Mutating a nanobody against a DUF2750 domain-containing protein

The surface this nanobody covers on the DUF2750 domain-containing protein is built from a helical stretch that ends in a run of acidic residues, a neighboring loop that carries a histidine, and a little of one strand. Plausible as they may look, all the structures and binding effects described here are computed, not measured.

Target sequence: MTQSNTPNVPNDPSERFNLFFKAAATDKKIWLLIDEHGSVMLNTEDEECVPVWPSEEHALMWATGEWEGFTAEPISLAKWKSRWTHGLEDDELSLVVFPDQEGEGIVLYPDEFEMELTKREAKVKK

Starting nanobody (VHH): QVQLQESGGGLVQAGGSLRLSCAASGTTLSTNTNGWYRQAPGKEREFVATITKKGHTDYADSVKGRFTISRDNAKNTVYLQMNSLKPEDTAVYYCAVTPSFLEFNFYWGQGTQVTVSS

Structure prediction before any mutation:
């Protein structure tokens, strides 16, 4: 049963992972949440993670409570590979892919993220 | 107190070259992300080039292949070599420094004017 005009947000982090990369490779965009001071960062015991979403709608749905007022910012795949992978690596930051409202999701290092993105792009291109 | 001093701007004919310098005090450039931005009259400040803590570089599409950012850590100075200049490169060029890739709290220089005549 589908809900009208409600984007799909699976409970399973592996399903969110696959939805994210399929959307990113198809639409050639990665969505972040930002404000005037920077992007959203989520902290775990040992890792600082930047959350990413497959669409503007998914990012804005997540931006509630203390994150109210953040805006969704698209980053092209080309700019991601040329600037974001290196910037995140140099700052020792990880990515959390399409997190749930509690901030849970599959975490990747920036080079692992770019590798998966490239793999998914190749599937779309064929 | 962080201070950034740009120099090397001026008037140049189209097709010419300029080298901008940004000397820093109060911070060490190699422990920060450094960048060059520019602002033409009546326009918003736009990204030109960046160099990360570990030396990875990136450029705006409009300057790729013509401009080169570099850093001399011993002199605590970042450079922008601008070749094949065009009238649309006319702007005030600003040096920028930020301690984190994802933070937008930049330290800015005062800017240096670059004017490219046809």
């Amino acid at each position: 049963m589908t809900q009208s005009n409600t984007p799909n947000v699976p409970n399973d982090p592996s399903e969110r992972f696959n939805l994210f990369f399929k959307a990113a490779a198809t639409d050639k965009k990665i969505w972040l949440l930002i404000d005037e001071h920077g992007s959203v960062m989520l902290n775990t015991e040992d890792e600082e993670c930047v959350p990413v979403w497959p669409s503007e709608e998914h990012a804005l749905m997540w931006a509630t409570g203390e994150w109210e007022g953040f805006t969704a910012e698209p980053i092209s795949l080309a700019k991601w590979k040329s600037r974001w992978t290196h910037g995140l690596e140099d700052d020792e930051l990880s990515l959390v892919v399409f997190p749930d409202q509690e901030g849970e999701g599959i975490v990747l290092y920036p080079d692992e993220f770019e590798m998966e993105l490239t793999k998914r792009e190749a599937k779309v291109k064929k | 107190q962080v201070q950034l001093q740009e120099s090397g701007g001026g008037l140049v004919q189209a097709g010419g070259s300029l080298r901008l310098s940004c000397a820093a005090s109060g911070t060490t450039l190699s422990t920060n992300t450094n960048g060059w931005y520019r602002q033409a009259p009546g326009k918003e400040r736009e990204f030109v080039a960046t160099i990360t803590k570990k030396g990875h570089t990136d450029y705006a599409d409009s300057v790729k292949g013509r401009f080169t950012i570099s850093r001399d850590n011993a002199k605590n100075t970042v450079y922008l070599q601008m070749n094949s200049l065009k009238p649309e490169d006319t702007a005030v060029y600003y040096c920028a420094v930020t301690p984190s890739f994802l933070e937008f709290n930049f330290y800015w220089g005062q800017g240096t004017q670059v004017t490219v005549s046809s």

Residues are numbered sequentially along each chain, not by an antibody scheme. Every mutation is in the nanobody, and each mutant is compared with the template, meaning the best design so far. The first template is the starting nanobody, which the calculation cannot place on the target with confidence.

The first mutant combines Thr50Asn and Asp58Asn in CDR2, where neither original residue has contacts that can be assigned. It scores below the template. Both positions now carry an amide and a negative charge is gone, but the binding mode remains uncertain, so there is no structural explanation and no way to separate the mutations.

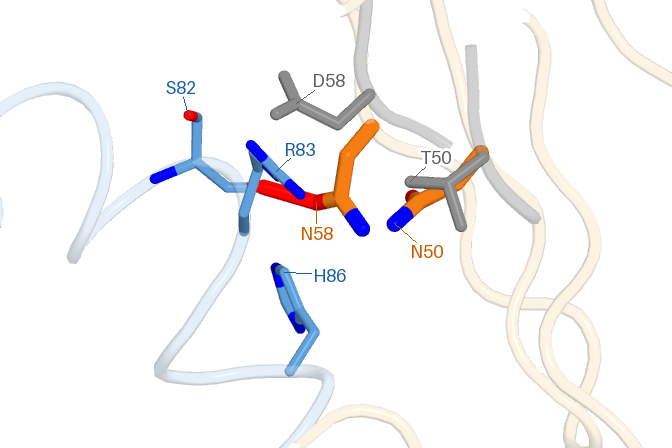
Thr50Asn and Asp58Asn near target Ser82, Arg83 and His86, with old side chains in gray, new ones in orange and target residues in blue. These views use one predicted model apiece and draw its polar contacts as dashes; the description keeps to bonds found in a majority of the models.

Leu102Ile changes a CDR3 residue that likewise has no reliable contacts. The calculation favors it, and it becomes the template. The nanobody now has a defined pose, in which Ile102 forms a backbone-to-backbone hydrogen bond with target Ser39 and packs against Ser39, Met41, Val50 and Leu93. Isoleucine is the same size as leucine but branches at the beta carbon, which suits an extended backbone. It may therefore help hold CDR3 in shape for pairing with the target loop while filling a largely nonpolar patch.

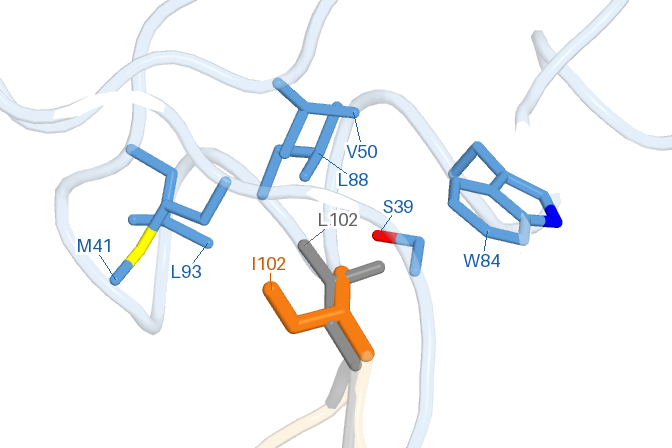
Leu102Ile with target Ser39, Met41, Val50, Trp84, Leu88 and Leu93.

Thr52Leu replaces a CDR2 threonine that hydrogen-bonds to target Asp90 and rests against it. The modelled interaction gets much stronger, and the mutation is carried forward. Leu52 gives up the hydrogen bond but packs on both His86 and Asp90. The backbones of nanobody Lys53 and Lys54 now hydrogen-bond to Asp90, and Lys53 also packs against it, while nanobody Ser100 loses a hydrogen bond to target Asp91. Leucine probably seats CDR2 better on the helix, letting the loop's backbone take over the job of satisfying the aspartate.

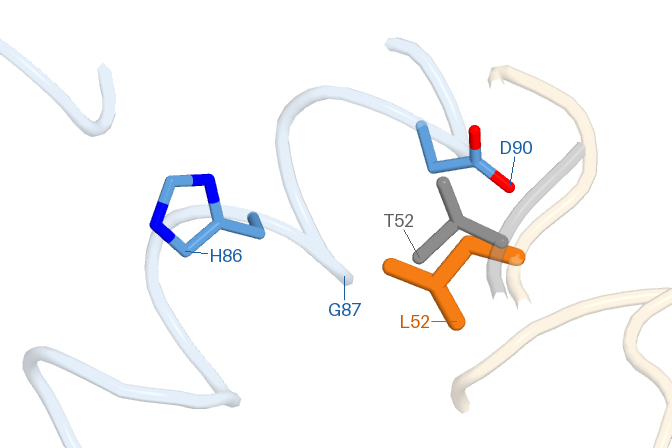
Thr52Leu with target His86, Gly87 and Asp90.

Leu52Arg puts a long, positively charged side chain where leucine lies against target His86 and Asp90. The mutant comes out far behind in the prediction and no longer settles into a dependable pose. An arginine beside an aspartate might seem a natural match, but it may be too long and polar for this spot, and target Arg83 is nearby. Without a pose, that remains a guess.

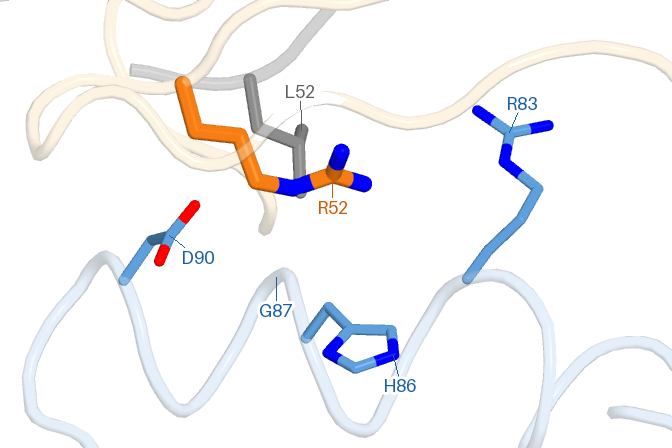
Leu52Arg with target Arg83, His86, Gly87 and Asp90.

The next mutant pairs Asp58Thr with Phe101Gln. In the template, Asp58 hydrogen-bonds to target Ser82, forms a salt bridge with Arg83 and packs on both. Phe101, in CDR3, lies against target Arg83, Trp84 and Gly87, with its backbone hydrogen-bonded to Asp91. The pair is strongly disfavored by the calculation. Thr58 still touches Ser82 and Arg83 and bonds to the Ser82 backbone, but cannot make a salt bridge. Gln101 keeps the other contacts of phenylalanine but leaves Arg83, and nanobody Ile102 loses a backbone bond to Asp91. Both mutations loosen the hold on Arg83, and either or both could be responsible.

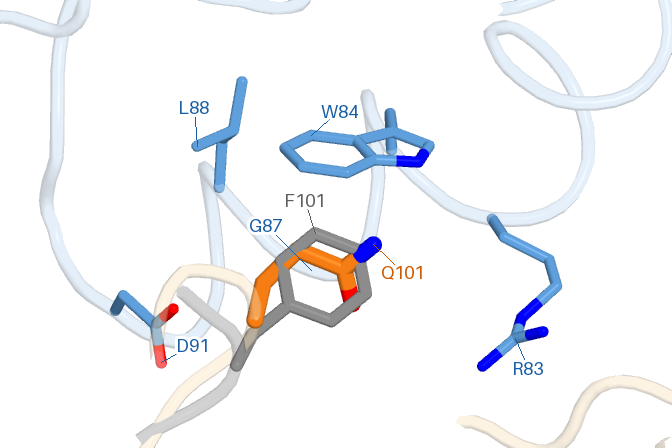
Phe101Gln with target Arg83, Trp84, Gly87, Leu88 and Asp91.

Leu52Phe swaps the leucine on target His86 and Asp90 for an aromatic ring. This mutant scores below the template. Phe52 covers more of the helix, adding Arg83 and Gly87, and nanobody Ser100 regains its bond to Asp91. However, nanobody Lys54 no longer packs on Asp90, Ile102 no longer packs on Ser39, and Asn105 loses its hydrogen bond to target His37. The larger ring seems to shift the nanobody, buying local contact at the expense of the fit of CDR3.

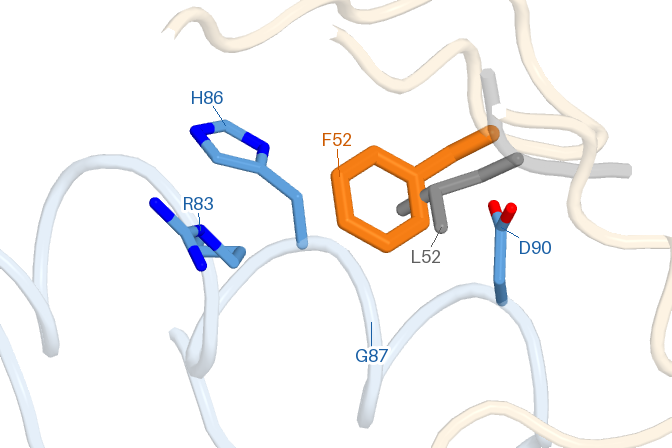
Leu52Phe with target Arg83, His86, Gly87 and Asp90.

Asp58Glu adds a methylene to the side chain that engages target Ser82 and Arg83. The modelled interaction weakens. Glu58 still packs on Arg83, but the salt bridge and all contact with Ser82 disappear. Keeping the charge is apparently not enough: the carboxylate seems to need the shorter reach of aspartate to meet both partners.

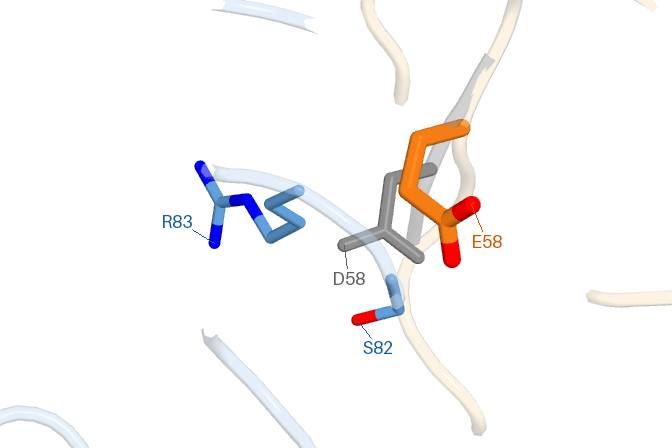
Asp58Glu with target Ser82 and Arg83.

Lys54Arg and Phe104Leu are made together. Lys54 packs on target Asp90 and bonds to it through its backbone. Phe104, in CDR3, spreads across target Ile34, Glu36, His37 and Gly38 and pairs its backbone with that of His37. The prediction is essentially unchanged, so the template stays. Arg54 keeps the Asp90 contacts, adding a hydrogen bond to the backbone of target Glu89 and a salt bridge with Glu92. Leu104 keeps the backbone bond but touches only His37 and Gly38, and nanobody Ile102 stops packing on Ser39. The mutations may offset each other, or each may matter little.

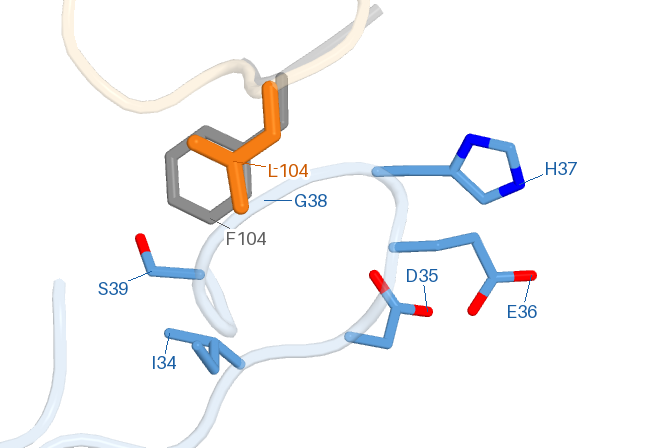
Phe104Leu with the target segment from Ile34 to Ser39.

Phe101Met and Ile102Val alter adjacent CDR3 residues. Phe101 sits on target Arg83, Trp84 and Gly87, while Ile102 packs on Ser39, Met41, Val50 and Leu93 and makes backbone bonds to Ser39 and Asp91. The calculation disfavors this combination. Met101 retains the partners of phenylalanine. Val102 keeps the Ser39 backbone bond and packs on Met41, Trp84 and Leu93, but loses the packing on Ser39 and Val50 and the bond to Asp91. In CDR2, Leu52 and Lys53 come away from target Asp90. Smaller side chains in CDR3 may change how the whole nanobody sits, though neither mutation can be singled out.

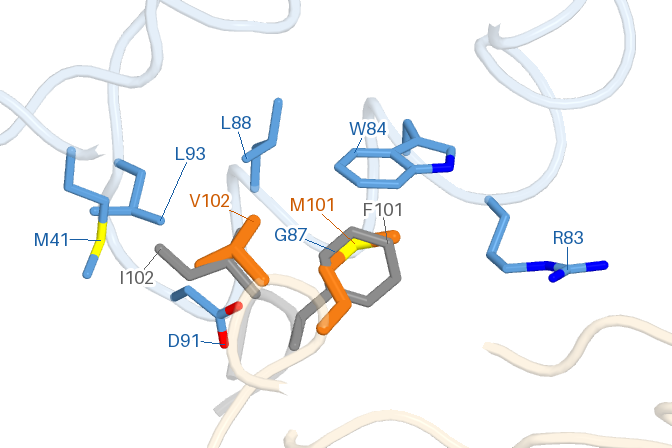
Phe101Met and Ile102Val with target Met41, Arg83, Trp84, Gly87, Leu88, Asp91 and Leu93.

Tyr59Asn comes with Phe101Leu. Tyr59, in CDR2, only grazes target Arg83, whereas Phe101 packs on Arg83, Trp84 and Gly87. This mutant falls behind the template in the prediction. Asn59 has no persistent target contact. Leu101 keeps the old contacts and adds Leu88, and nanobody Thr50 now touches Arg83, but Leu52 and Lys53 again lose their hold on Asp90. That loss has accompanied both methionine and leucine at 101, which suggests that the flat ring helps position CDR2, although each came with a second mutation.

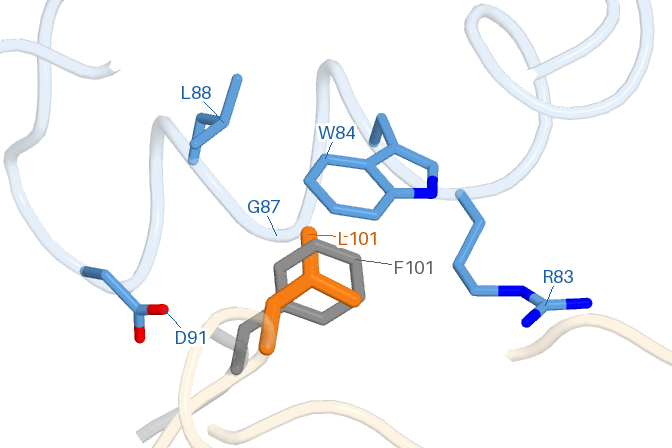
Phe101Leu with target Arg83, Trp84, Gly87, Leu88 and Asp91.

Leu52Tyr brings a ring with a hydroxyl to the position that packs on target His86 and Asp90. It scores far below the template. Tyr52 packs on Arg83, His86, Gly87 and Asp90 and hydrogen-bonds to the Arg83 backbone, and nanobody Ser100 bonds to Asp91. As with phenylalanine, Ile102 loses its packing on target Ser39 and Asn105 loses its bond to His37. The repeated pattern suggests that an aromatic ring is too bulky here, though the contacts do not show why tyrosine costs more than phenylalanine.

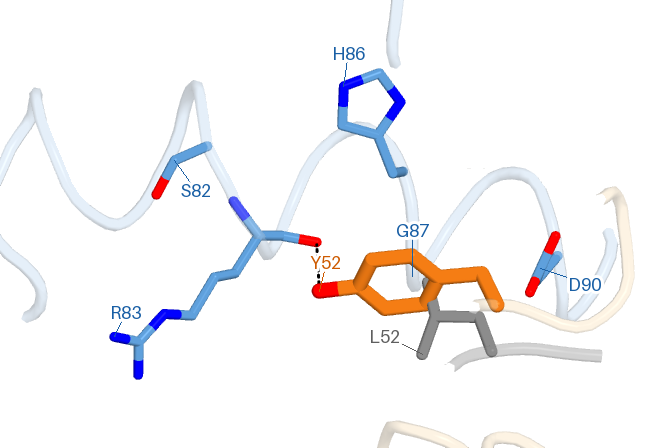
Leu52Tyr with target Ser82, Arg83, His86, Gly87 and Asp90.

Glu103Ser is combined with Phe104Leu in CDR3. Glu103 only brushes target His37 and Gly38, while Phe104 packs on Ile34, Glu36, His37 and Gly38 and shares a backbone bond with His37. The mutant comes out ahead in the prediction and becomes the template, with both mutations kept. Ser103 makes just as little contact, and Leu104 retains the backbone bond while packing only on His37 and Gly38, so the contacts do not explain the gain. Removing a negative charge near an acidic surface could help, but neither mutation is tested alone.

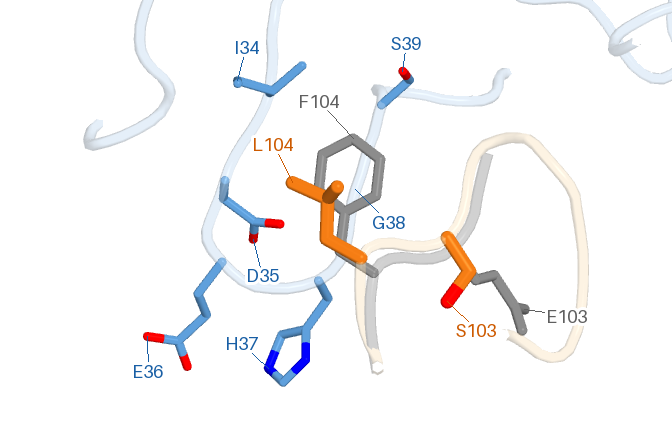
Glu103Ser and Phe104Leu with the target segment from Ile34 to Ser39.

Ile102Leu restores the starting residue at a position that now packs on target Ser39, Val50 and Leu93 and makes backbone bonds to Ser39 and Asp91. The modelled interaction becomes much weaker. Leu102 packs on Ser39, Met41, Trp84, Leu88 and Leu93, but leaves Val50 and loses both backbone bonds. Nanobody Leu104 gains contact with target Glu36, while Lys53 loses a hydrogen bond to the Asp90 backbone. This agrees with the earlier swap in the opposite direction, and suggests that a shape that supports the backbone bonds matters more than broad nonpolar contact.

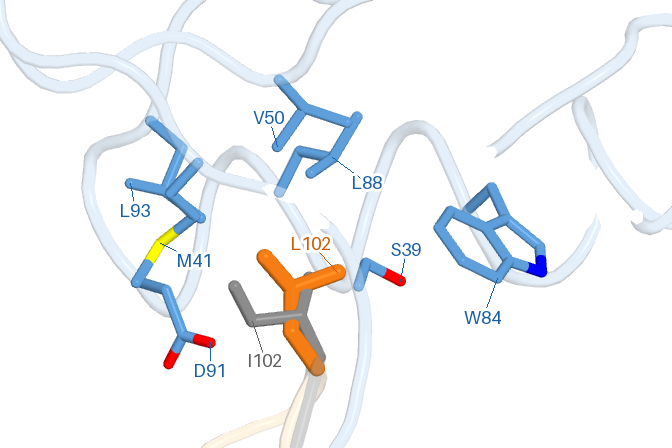
Ile102Leu with target Ser39, Met41, Val50, Trp84, Leu88, Asp91 and Leu93.

Phe101Ser removes the ring that lies on target Arg83, Trp84 and Gly87. The calculation disfavors it by a wide margin. Ser101 adds hydrogen bonds to Asp91 and the Gly87 backbone, but packs only on Gly87. Elsewhere in the nanobody, Ile102 and Leu104 pick up contact with target Trp84 and Glu36, respectively, while Asp58 stops packing on Arg83, Lys53 loses its bond to the Asp90 backbone, and Ile102 loses its bond to Asp91. With the position changed on its own, the likely lesson is that new hydrogen bonds cannot replace a large nonpolar surface here.

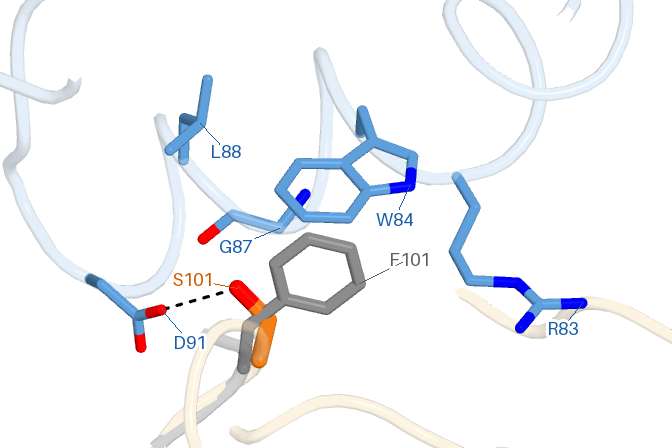
Phe101Ser with target Arg83, Trp84, Gly87, Leu88 and Asp91.

Thr33Ser, in CDR1, is paired with Ser103Trp. Both old residues are marginal to the interface, Thr33 grazing target Asp90 and Ser103 grazing His37 and Gly38. The mutant scores far below the template. Ser33 stays at the fringe of Asp90, and Trp103 hardly reaches His37 despite its size. Nanobody Ser100 gains a bond to Asp91, but Ile102 loses its own, and Lys53 loses its bond to the Asp90 backbone. Direct contacts at the mutated positions explain little, and either mutation might act by altering the shape of a loop.

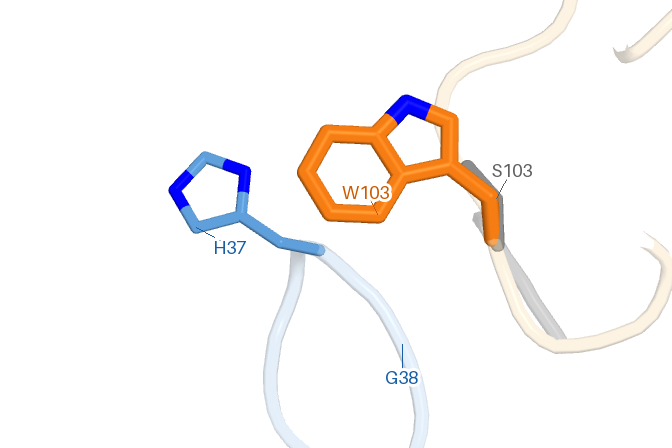
Ser103Trp with target His37 and Gly38.

The best design carries Thr52Leu, Leu102Ile, Glu103Ser and Phe104Leu. It comes out far ahead of the starting nanobody in the prediction and has a confidently modelled interface.

Final nanobody: QVQLQESGGGLVQAGGSLRLSCAASGTTLSTNTNGWYRQAPGKEREFVATILKKGHTDYADSVKGRFTISRDNAKNTVYLQMNSLKPEDTAVYYCAVTPSFISLNFYWGQGTQVTVSS

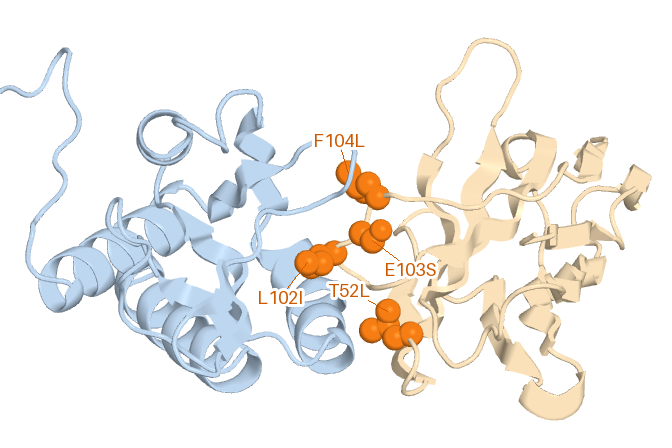
The final complex, with the target in pale blue, the nanobody in pale orange and the side chains that differ from the start as orange spheres.

On this target, the predictions favor a binder that holds the helix and the neighboring loop at once. Along the helix, they favor a medium-sized aliphatic leucine at nanobody position 52, lying on target His86 and Asp90. Beside it, the backbones of nanobody Lys53 and Lys54 bond to Asp90, and Lys53 forms a salt bridge with Asp91. Position 58 does best with a short acidic side chain, aspartate, to meet target Ser82 and Arg83, and position 101 with a phenylalanine across Arg83, Trp84 and Gly87. Nanobody Phe47 and His56 complete this side, contacting Arg83 and the Ser82 and His86 pair, respectively.

At the loop, the predictions favor isoleucine at 102, packed on target Val50 and Leu93 with its backbone bonded to Ser39 and Asp91. Nanobody Leu104 and Asn105 hold target His37, and serine at 103 with leucine at 104 is favored as a pair. The choices to avoid are arginine or an aromatic ring at 52, glutamate at 58, serine at 101 and leucine at 102. Other replacements for Asp58 or Phe101, valine at 102 and tryptophan at 103 are also suspect, though they appear only in double mutants. In these models, extra contacts at one position do not pay when they cost the bonds to target Asp90, Asp91 or the His37 to Ser39 loop.